Student: The target is a DUF1611 domain-containing protein from a Candidatus Woesearchaeota archaeon: MHPCAPPLFKKKIEEIYLNFLRIFLGMIEHYSFGEFIVDGKRFESNIVLLGKTVKPARYLPGHDLTLEDIKPLVDFEPEVIIIGTGAYGVMKVKDEIKRYVEERGIKLIIAETKKACDKYNELLRKGVKVAAFLHNTC

The starting binder is a nanobody, numbered sequentially along its chain: QVKLEESGGGLVQAGGSLRLSCAASGSTSSILAIGWFRQAPGKEREFVADILDSGRYTYYADSVKGRFTIYRDNYKNTVYLQMNSLKPEDTAVYYCNAEGYPTLNEYWGQGTQVTVSS

Predicted complex (target, then binder):
């Protein structure tokens, strides 16, 4: 323990940790009901992931995903799209969305958000071009 | 439904080679990945290798990297595991596993025994 260490030494240690974390950019570090942590940032909203990029996503008052919600994922041209349906799987994915994705040759995965997070991290680690819409709550 | 049939197991001396085959049949158009797990007596089942349906992405357990190669013949819906430089520690029942989409359901073969003698 070096409580009296000069600021420069502390900054170098933090820089080493930050460089280590860059290996895991885009990885979902934590999910529980109402909370994601991605790239060290906390999200209380739904999130969209486009490879290693994360953005907050629209609140879904009726638990209904729309084509407008999925369009940024499709435009990213991933090999795989993952939809997380919430902690309890309440979000519905209508056939219209399934067809829209599949007609473009994109593989669609639909799972409860905890399982969706795990699969997203797995595919990202393998170098698959992957995108996700993850419902945070129900 | 997807059915998986393994073949190619057997007895081999240390340093030898075997090729395992996993033939997938049934509703195979919805398979995301096919791979291999193994289970030695008294141990938990462990991941060995897998290959995504596109054939472009392979992944290996550290214990088999450089010795085992997974590949597929899309024409036959068959995935192969070429096992080279076999060690007694590789002795196990090898199980083929497939993971489907969209719901990530899993299918398992019945297993094939690989025994590597000293």

Where do they meet?

Tutor: Every structure and effect here comes from a computed assessment of the interface, not from measurement. The binder's CDR2 faces the target's loop residue Glu79 and the end of a helix around Lys126. Its CDR3 lies along the target strand from Lys107 to Ile110 and reaches Lys115 and Lys119 on the helix.

Student: In the first trial, do L52E, Y57F and L104F make a weaker or stronger partner?

Tutor: Far weaker, the prediction says. Originally, binder Leu52 grazes target Leu123, Lys126 and Val128, binder Tyr57 hydrogen-bonds to target Glu79, and binder Leu104 rests against target Ile109, Lys115 and Lys119. The changes add a charge, remove a hydroxyl and add bulk, but the variant has no reliable pose to show which matters.

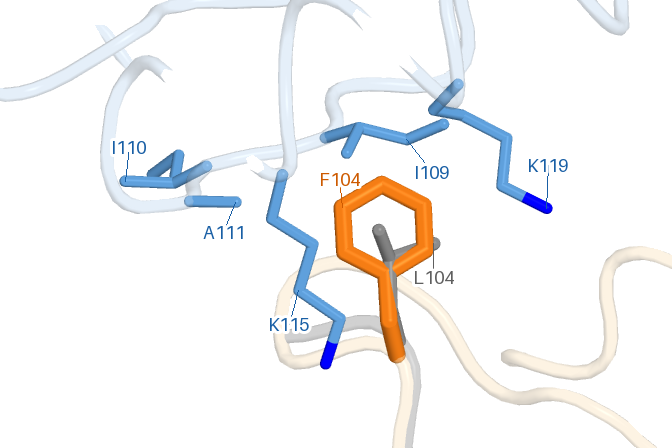
L104F laid onto the earlier pose near target Ile109, Lys115 and Lys119, with the old side chain gray, the new orange and the target's residues blue. The close-ups each come from a single predicted structure, whose polar contacts are dashed; the text goes by what most predictions agree on, which may be fewer bonds.

Student: Could D53S, N105Q and E106N boost binding?

Tutor: No, they are predicted to reduce it. In CDR2, Asp53 only brushes target Lys107, whereas Ser53 hydrogen-bonds to it. Binder positions 105 and 106 make no lasting contact before or after, so the contacts don't explain the loss.

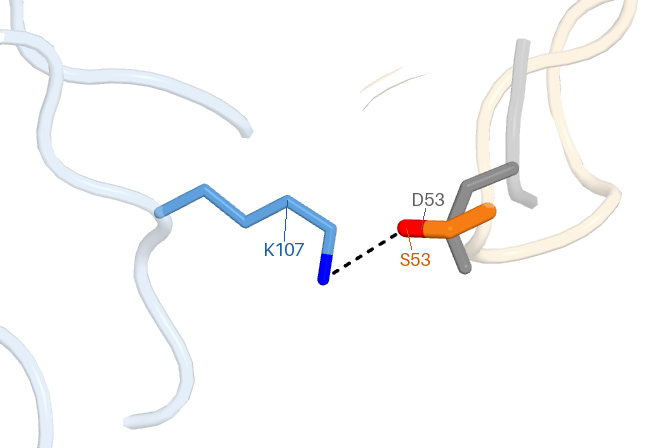
D53S beside target Lys107.

Student: Assume Y57A is introduced. Is binding predicted to drop?

Tutor: Yes, it is predicted to drop. Binder Tyr57 bonds to target Glu79 and lies against the target loop at Gly127 and Val128, while alanine just reaches target Lys126. Losing both ring and hydroxyl probably accounts for it.

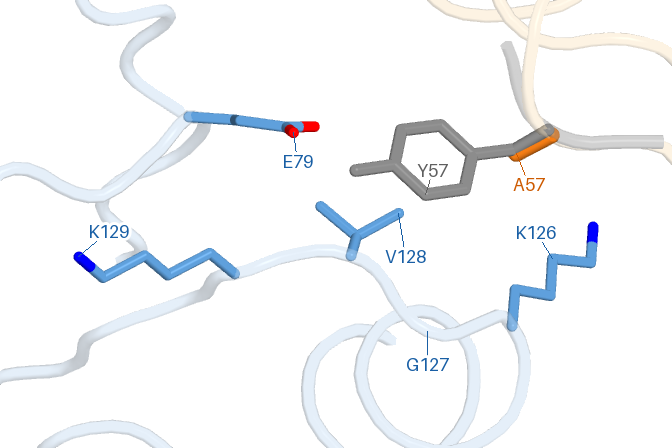
Y57A near target Glu79, Lys126, Gly127 and Val128.

Student: After L52I, S54K and T103Y, does the binder attach better?

Tutor: Yes, it is modelled to attach better, and this becomes the running best. Binder Ile52 settles against target Lys126 and Val128, which leucine only skims. In CDR3, Thr103 hardly meets the target, but Tyr103 covers target Ile110 and hydrogen-bonds to Lys98. That fuller packing may outweigh the costs: binder Lys54 loses serine's bond to target Glu79, and binder Asp53 now sits near that same acid.

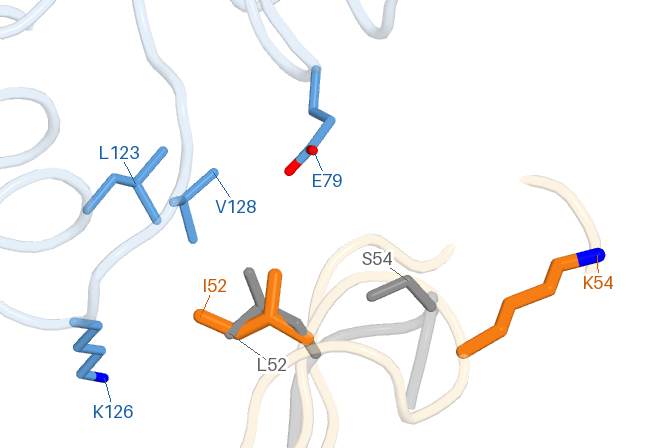
L52I and S54K near target Glu79, Leu123, Lys126 and Val128.

Student: Is the variant with Y57K, Y101W and P102A weaker or stronger than that?

Tutor: Much weaker by prediction, with no trustworthy pose. Besides the Tyr57 contacts, the running best has binder Tyr101 against target Lys107, and binder Pro102 against target Ile110, with a hydrogen bond between their backbones. Proline may hold CDR3 in shape for that pairing, though its effect isn't isolated.

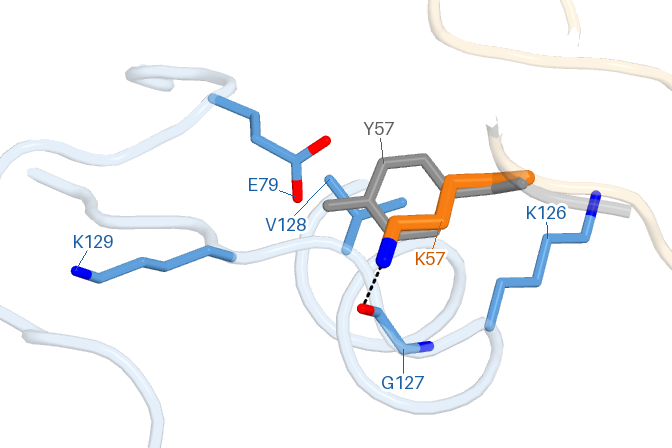
Y57K near target Glu79, Gly127 and Val128.

Student: Could I52F, Y57D and E99D raise affinity?

Tutor: No, predicted affinity falls, and the pose shifts. Binder Phe52 keeps target Val128 but loses Lys126, while binder Asp99 retains glutamate's salt bridge to target Lys119. Binder Asp57 replaces a hydrogen bond to target Glu79 with likely repulsion. Despite new packing elsewhere, binder Arg56 loses its salt bridge to target Glu79, as does binder Asp53 to target Lys107.

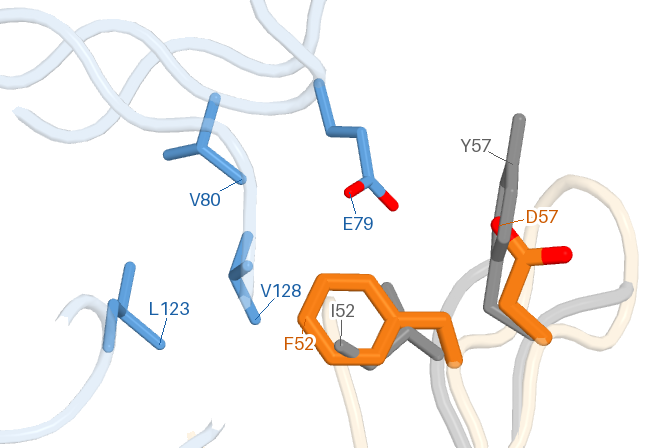
Y57D and I52F near target Glu79 and Val128, with the old binder laid onto the new pose.

Student: Suppose the changes are I52L, Y57R, E99Q and Y101Q. Does binding drop?

Tutor: Yes, a steep drop is predicted. Binder Arg57 forms a salt bridge with target Glu79, but neighbouring Arg56 loses its own. Binder Leu52 packs more loosely than isoleucine, and Gln99 trades the salt bridge with target Lys119 for a hydrogen bond. Binder Gln101 stays against target Lys107 and bonds to the backbone of Leu108, apparently without making up for the losses.

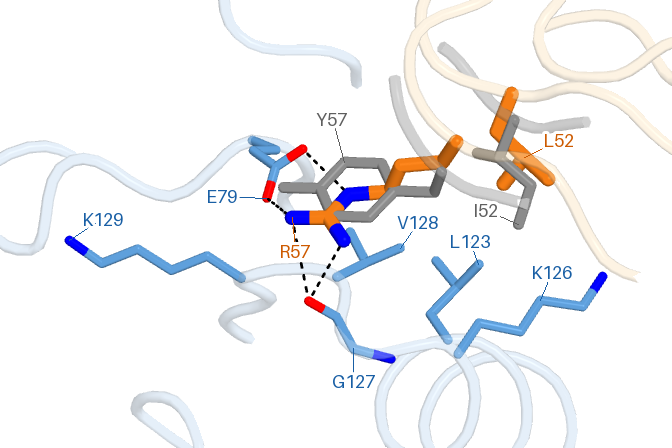
Y57R and I52L near target Glu79, Leu123, Gly127 and Val128.

Student: With L32Q, D50G, Y57Q and L104Y, does the binder hold on better?

Tutor: No, it is expected to hold far less well, and cannot be placed reliably. Glycine cannot make binder Asp50's salt bridge to target Lys126, and the CDR1 change puts a polar group where Leu32 skims target Val80, Lys107 and Ile109. Binder Tyr57 and Leu104 are replaced too, so the cause stays open.

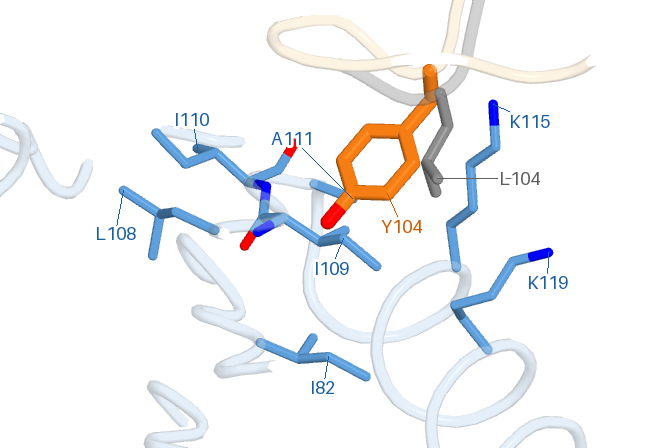
L104Y laid onto the earlier pose near target Ile109, Lys115 and Lys119.

Student: Do I52P, D53N, Y59I and E99K give a weaker or stronger partner?

Tutor: A far weaker one, as computed, with its pose uncertain. In the running best, binder Ile52 and Tyr59 press against target Lys126, while binder Asp53 and Glu99 pair with target Lys107 and Lys119 respectively. Reversing the charge at 99 could turn attraction into repulsion, and proline could distort CDR2.

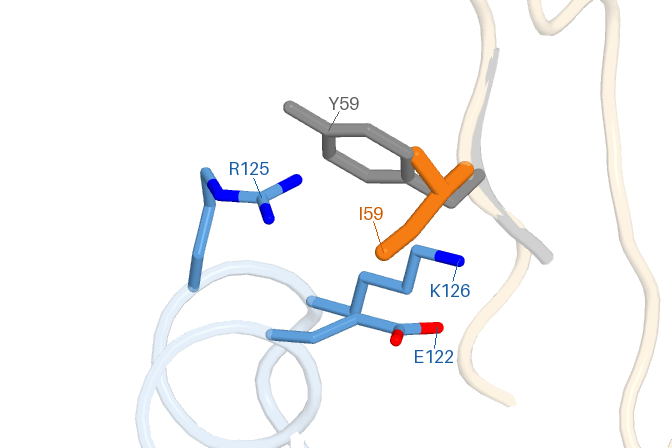
Y59I laid onto the earlier pose near target Glu122, Arg125 and Lys126.

Student: Could D50W, Y57W and L104D strengthen binding?

Tutor: No, they are predicted to weaken it greatly, and no dependable pose emerges. Tryptophans displace binder Asp50 and Tyr57, the polar partners of target Lys126 and Glu79, and an acid replaces the leucine against target Ile109. Crowding or lost hydrophobic contact could contribute.

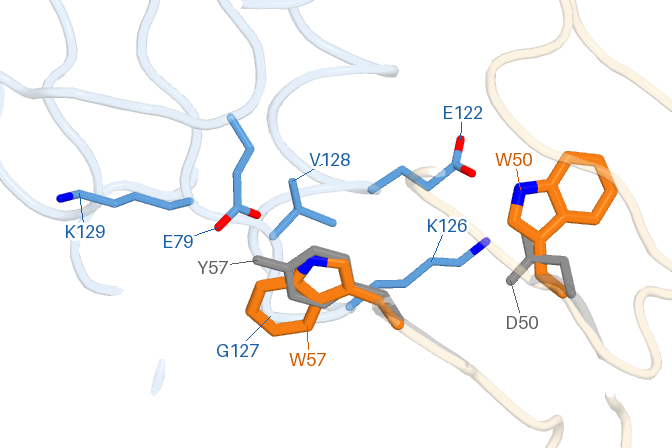
Y57W and D50W laid onto the earlier pose near target Glu79, Glu122 and Lys126.

Student: Assume D53S is introduced alone. Is a drop predicted?

Tutor: No, binding is predicted to rise, and the change joins the running best. Binder Asp53 has a salt bridge to target Lys107 but lies near the negative Glu79. Serine hydrogen-bonds to both and nestles against Glu79, plausibly relieving repulsion. The earlier loss involving D53S may therefore reflect its companion changes or the different background.

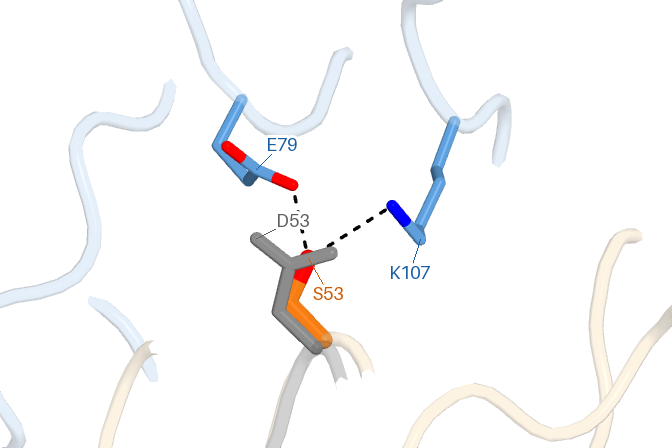
D53S with target Glu79 and Lys107.

Student: After L32W, D50G, I52D and L104F, does the binder attach better?

Tutor: No, far less well in the prediction, which offers no firm pose. Binder Asp50's salt bridge is removed, an acid replaces Ile52 beside the target's hydrophobic Val128, and larger rings replace the leucines near target Ile109. Any of these might hurt.

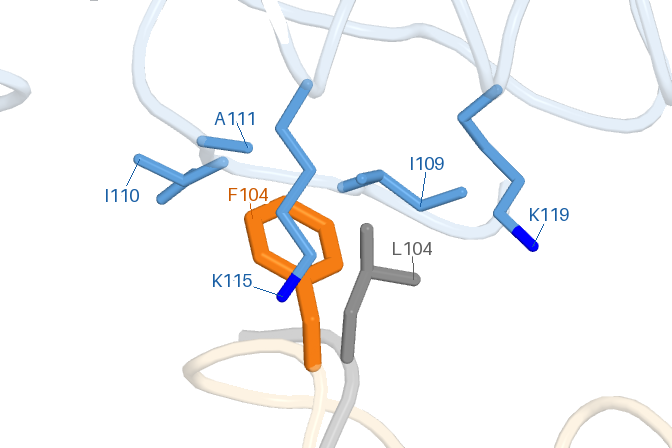
L104F laid onto the earlier pose near target Ile109, Lys115 and Lys119.

Student: Is the D50E, S53W and Y101Q variant weaker or stronger?

Tutor: Far weaker, it appears from the modelling. The changes lengthen the acid paired with target Lys126, remove the serine bonded to target Glu79 and Lys107, and take a ring away from Lys107. Without a credible pose, the new contacts are unknown.

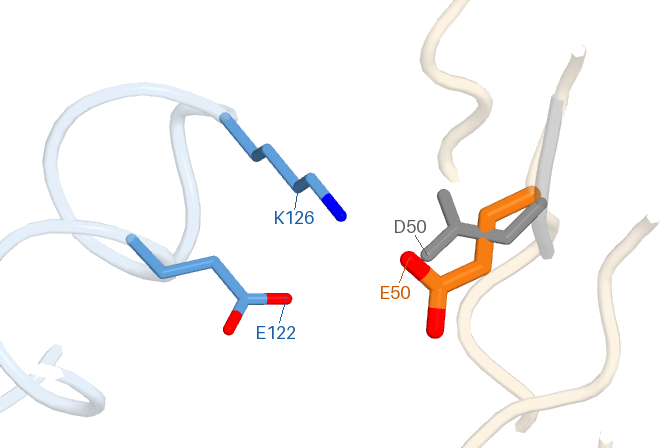
D50E laid onto the earlier pose near target Glu122 and Lys126.

Student: Could A33F boost binding?

Tutor: No, it sharply reduces predicted binding. In CDR1, Ala33 has no steady contact, while Phe33 reaches target Leu123, and binder Leu32 now meets target Ile109. However, binder Ile52 loses its packing against target Lys126, and binder Ser53 loses target Glu79. The ring may disturb CDR2 in this setting, though the contacts hardly explain so large a fall.

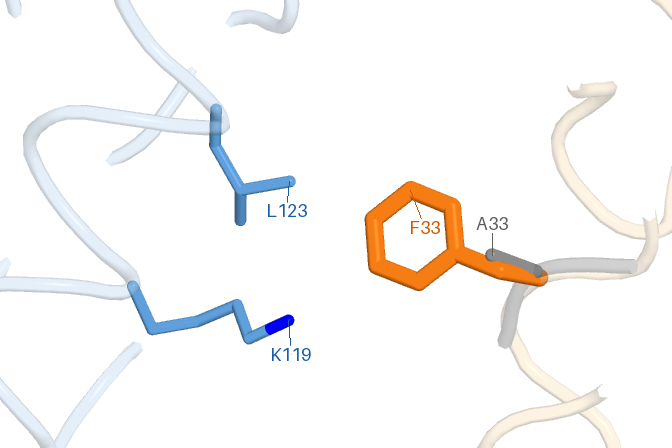
A33F near target Lys119 and Leu123.

Student: Suppose A33F comes with K54S, G100L and Y101T. Does binding drop?

Tutor: No, it is predicted to rise, giving a new running best. Binder Phe33 again meets target Leu123, with the same CDR2 losses, but Ser54 restores a bond to target Glu79 that lysine lacks. Binder Thr101 covers target Leu108 as well as Lys107, while Leu100, like the glycine it replaces, makes no steady contact. In CDR1, Ser29 gains a backbone hydrogen bond to target Lys107, and Leu32 lies against target Lys107 and Ile109. The accompanying changes may help accommodate the ring, but none can be credited alone.

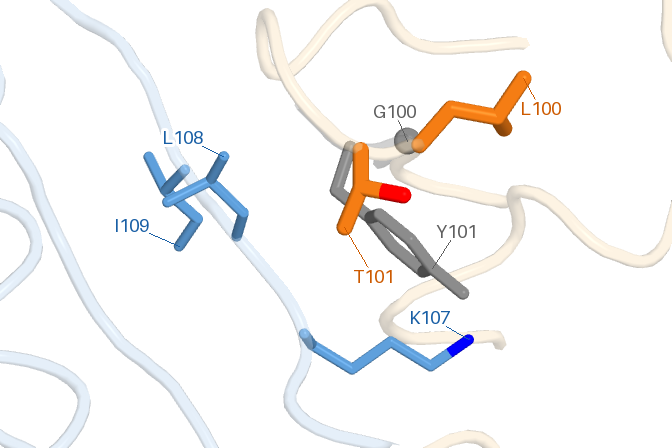
Y101T and G100L near target Lys107, Leu108 and Ile109.

Student: After F33I, does the binder attach better than before?

Tutor: No, it is predicted to attach less well. Binder Phe33 sits against target Leu123, whereas isoleucine only grazes that residue and its helix neighbours, probably because it is shorter. Binder Ile52 also loses its packing against target Glu79.

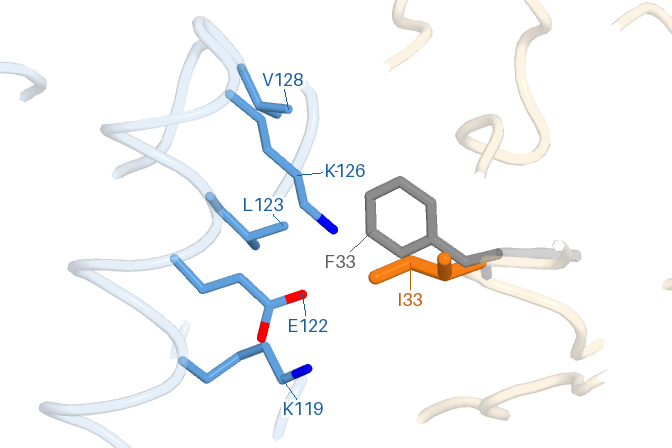
F33I near target Lys119, Glu122, Leu123 and Lys126.

Student: Which design is best overall?

Tutor: The one carrying A33F, L52I, D53S, G100L, Y101T and T103Y, with position 54 back to serine. It is predicted to bind far better than the start, with a confidently modelled interface. Its sequence is: QVKLEESGGGLVQAGGSLRLSCAASGSTSSILFIGWFRQAPGKEREFVADIISSGRYTYYADSVKGRFTIYRDNYKNTVYLQMNSLKPEDTAVYYCNAELTPYLNEYWGQGTQVTVSS

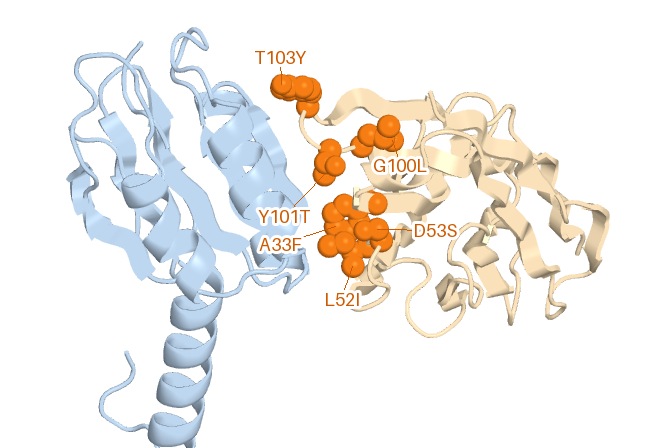
The final complex, with the target pale blue, the binder pale orange and side chains that differ from the start as orange spheres.

Student: What does this target want from a binder?

Tutor: The predictions favor acids at binder positions 50 and 99, facing target Lys126 and Lys119. Around target Glu79 they favor the binder's hydrogen-bonding Ser54, positive Arg56 and aromatic Tyr57, with a small neutral residue at 53. Along the target strand, the best design pairs backbones through Pro102 and packs with Leu32, Thr101, Tyr103 and Leu104. Binder Ile52 and Tyr59 add packing, and Phe33 against target Leu123 is favored only alongside its accompanying changes.

The predictions argue against acids near target Glu79, stripping the ring from binder position 57, and giving up the salt bridges at 50, 56 and 99. Most of these preferences, including leucine at 104, rest on combined changes; only binder positions 33, 53 and 57 are tested alone.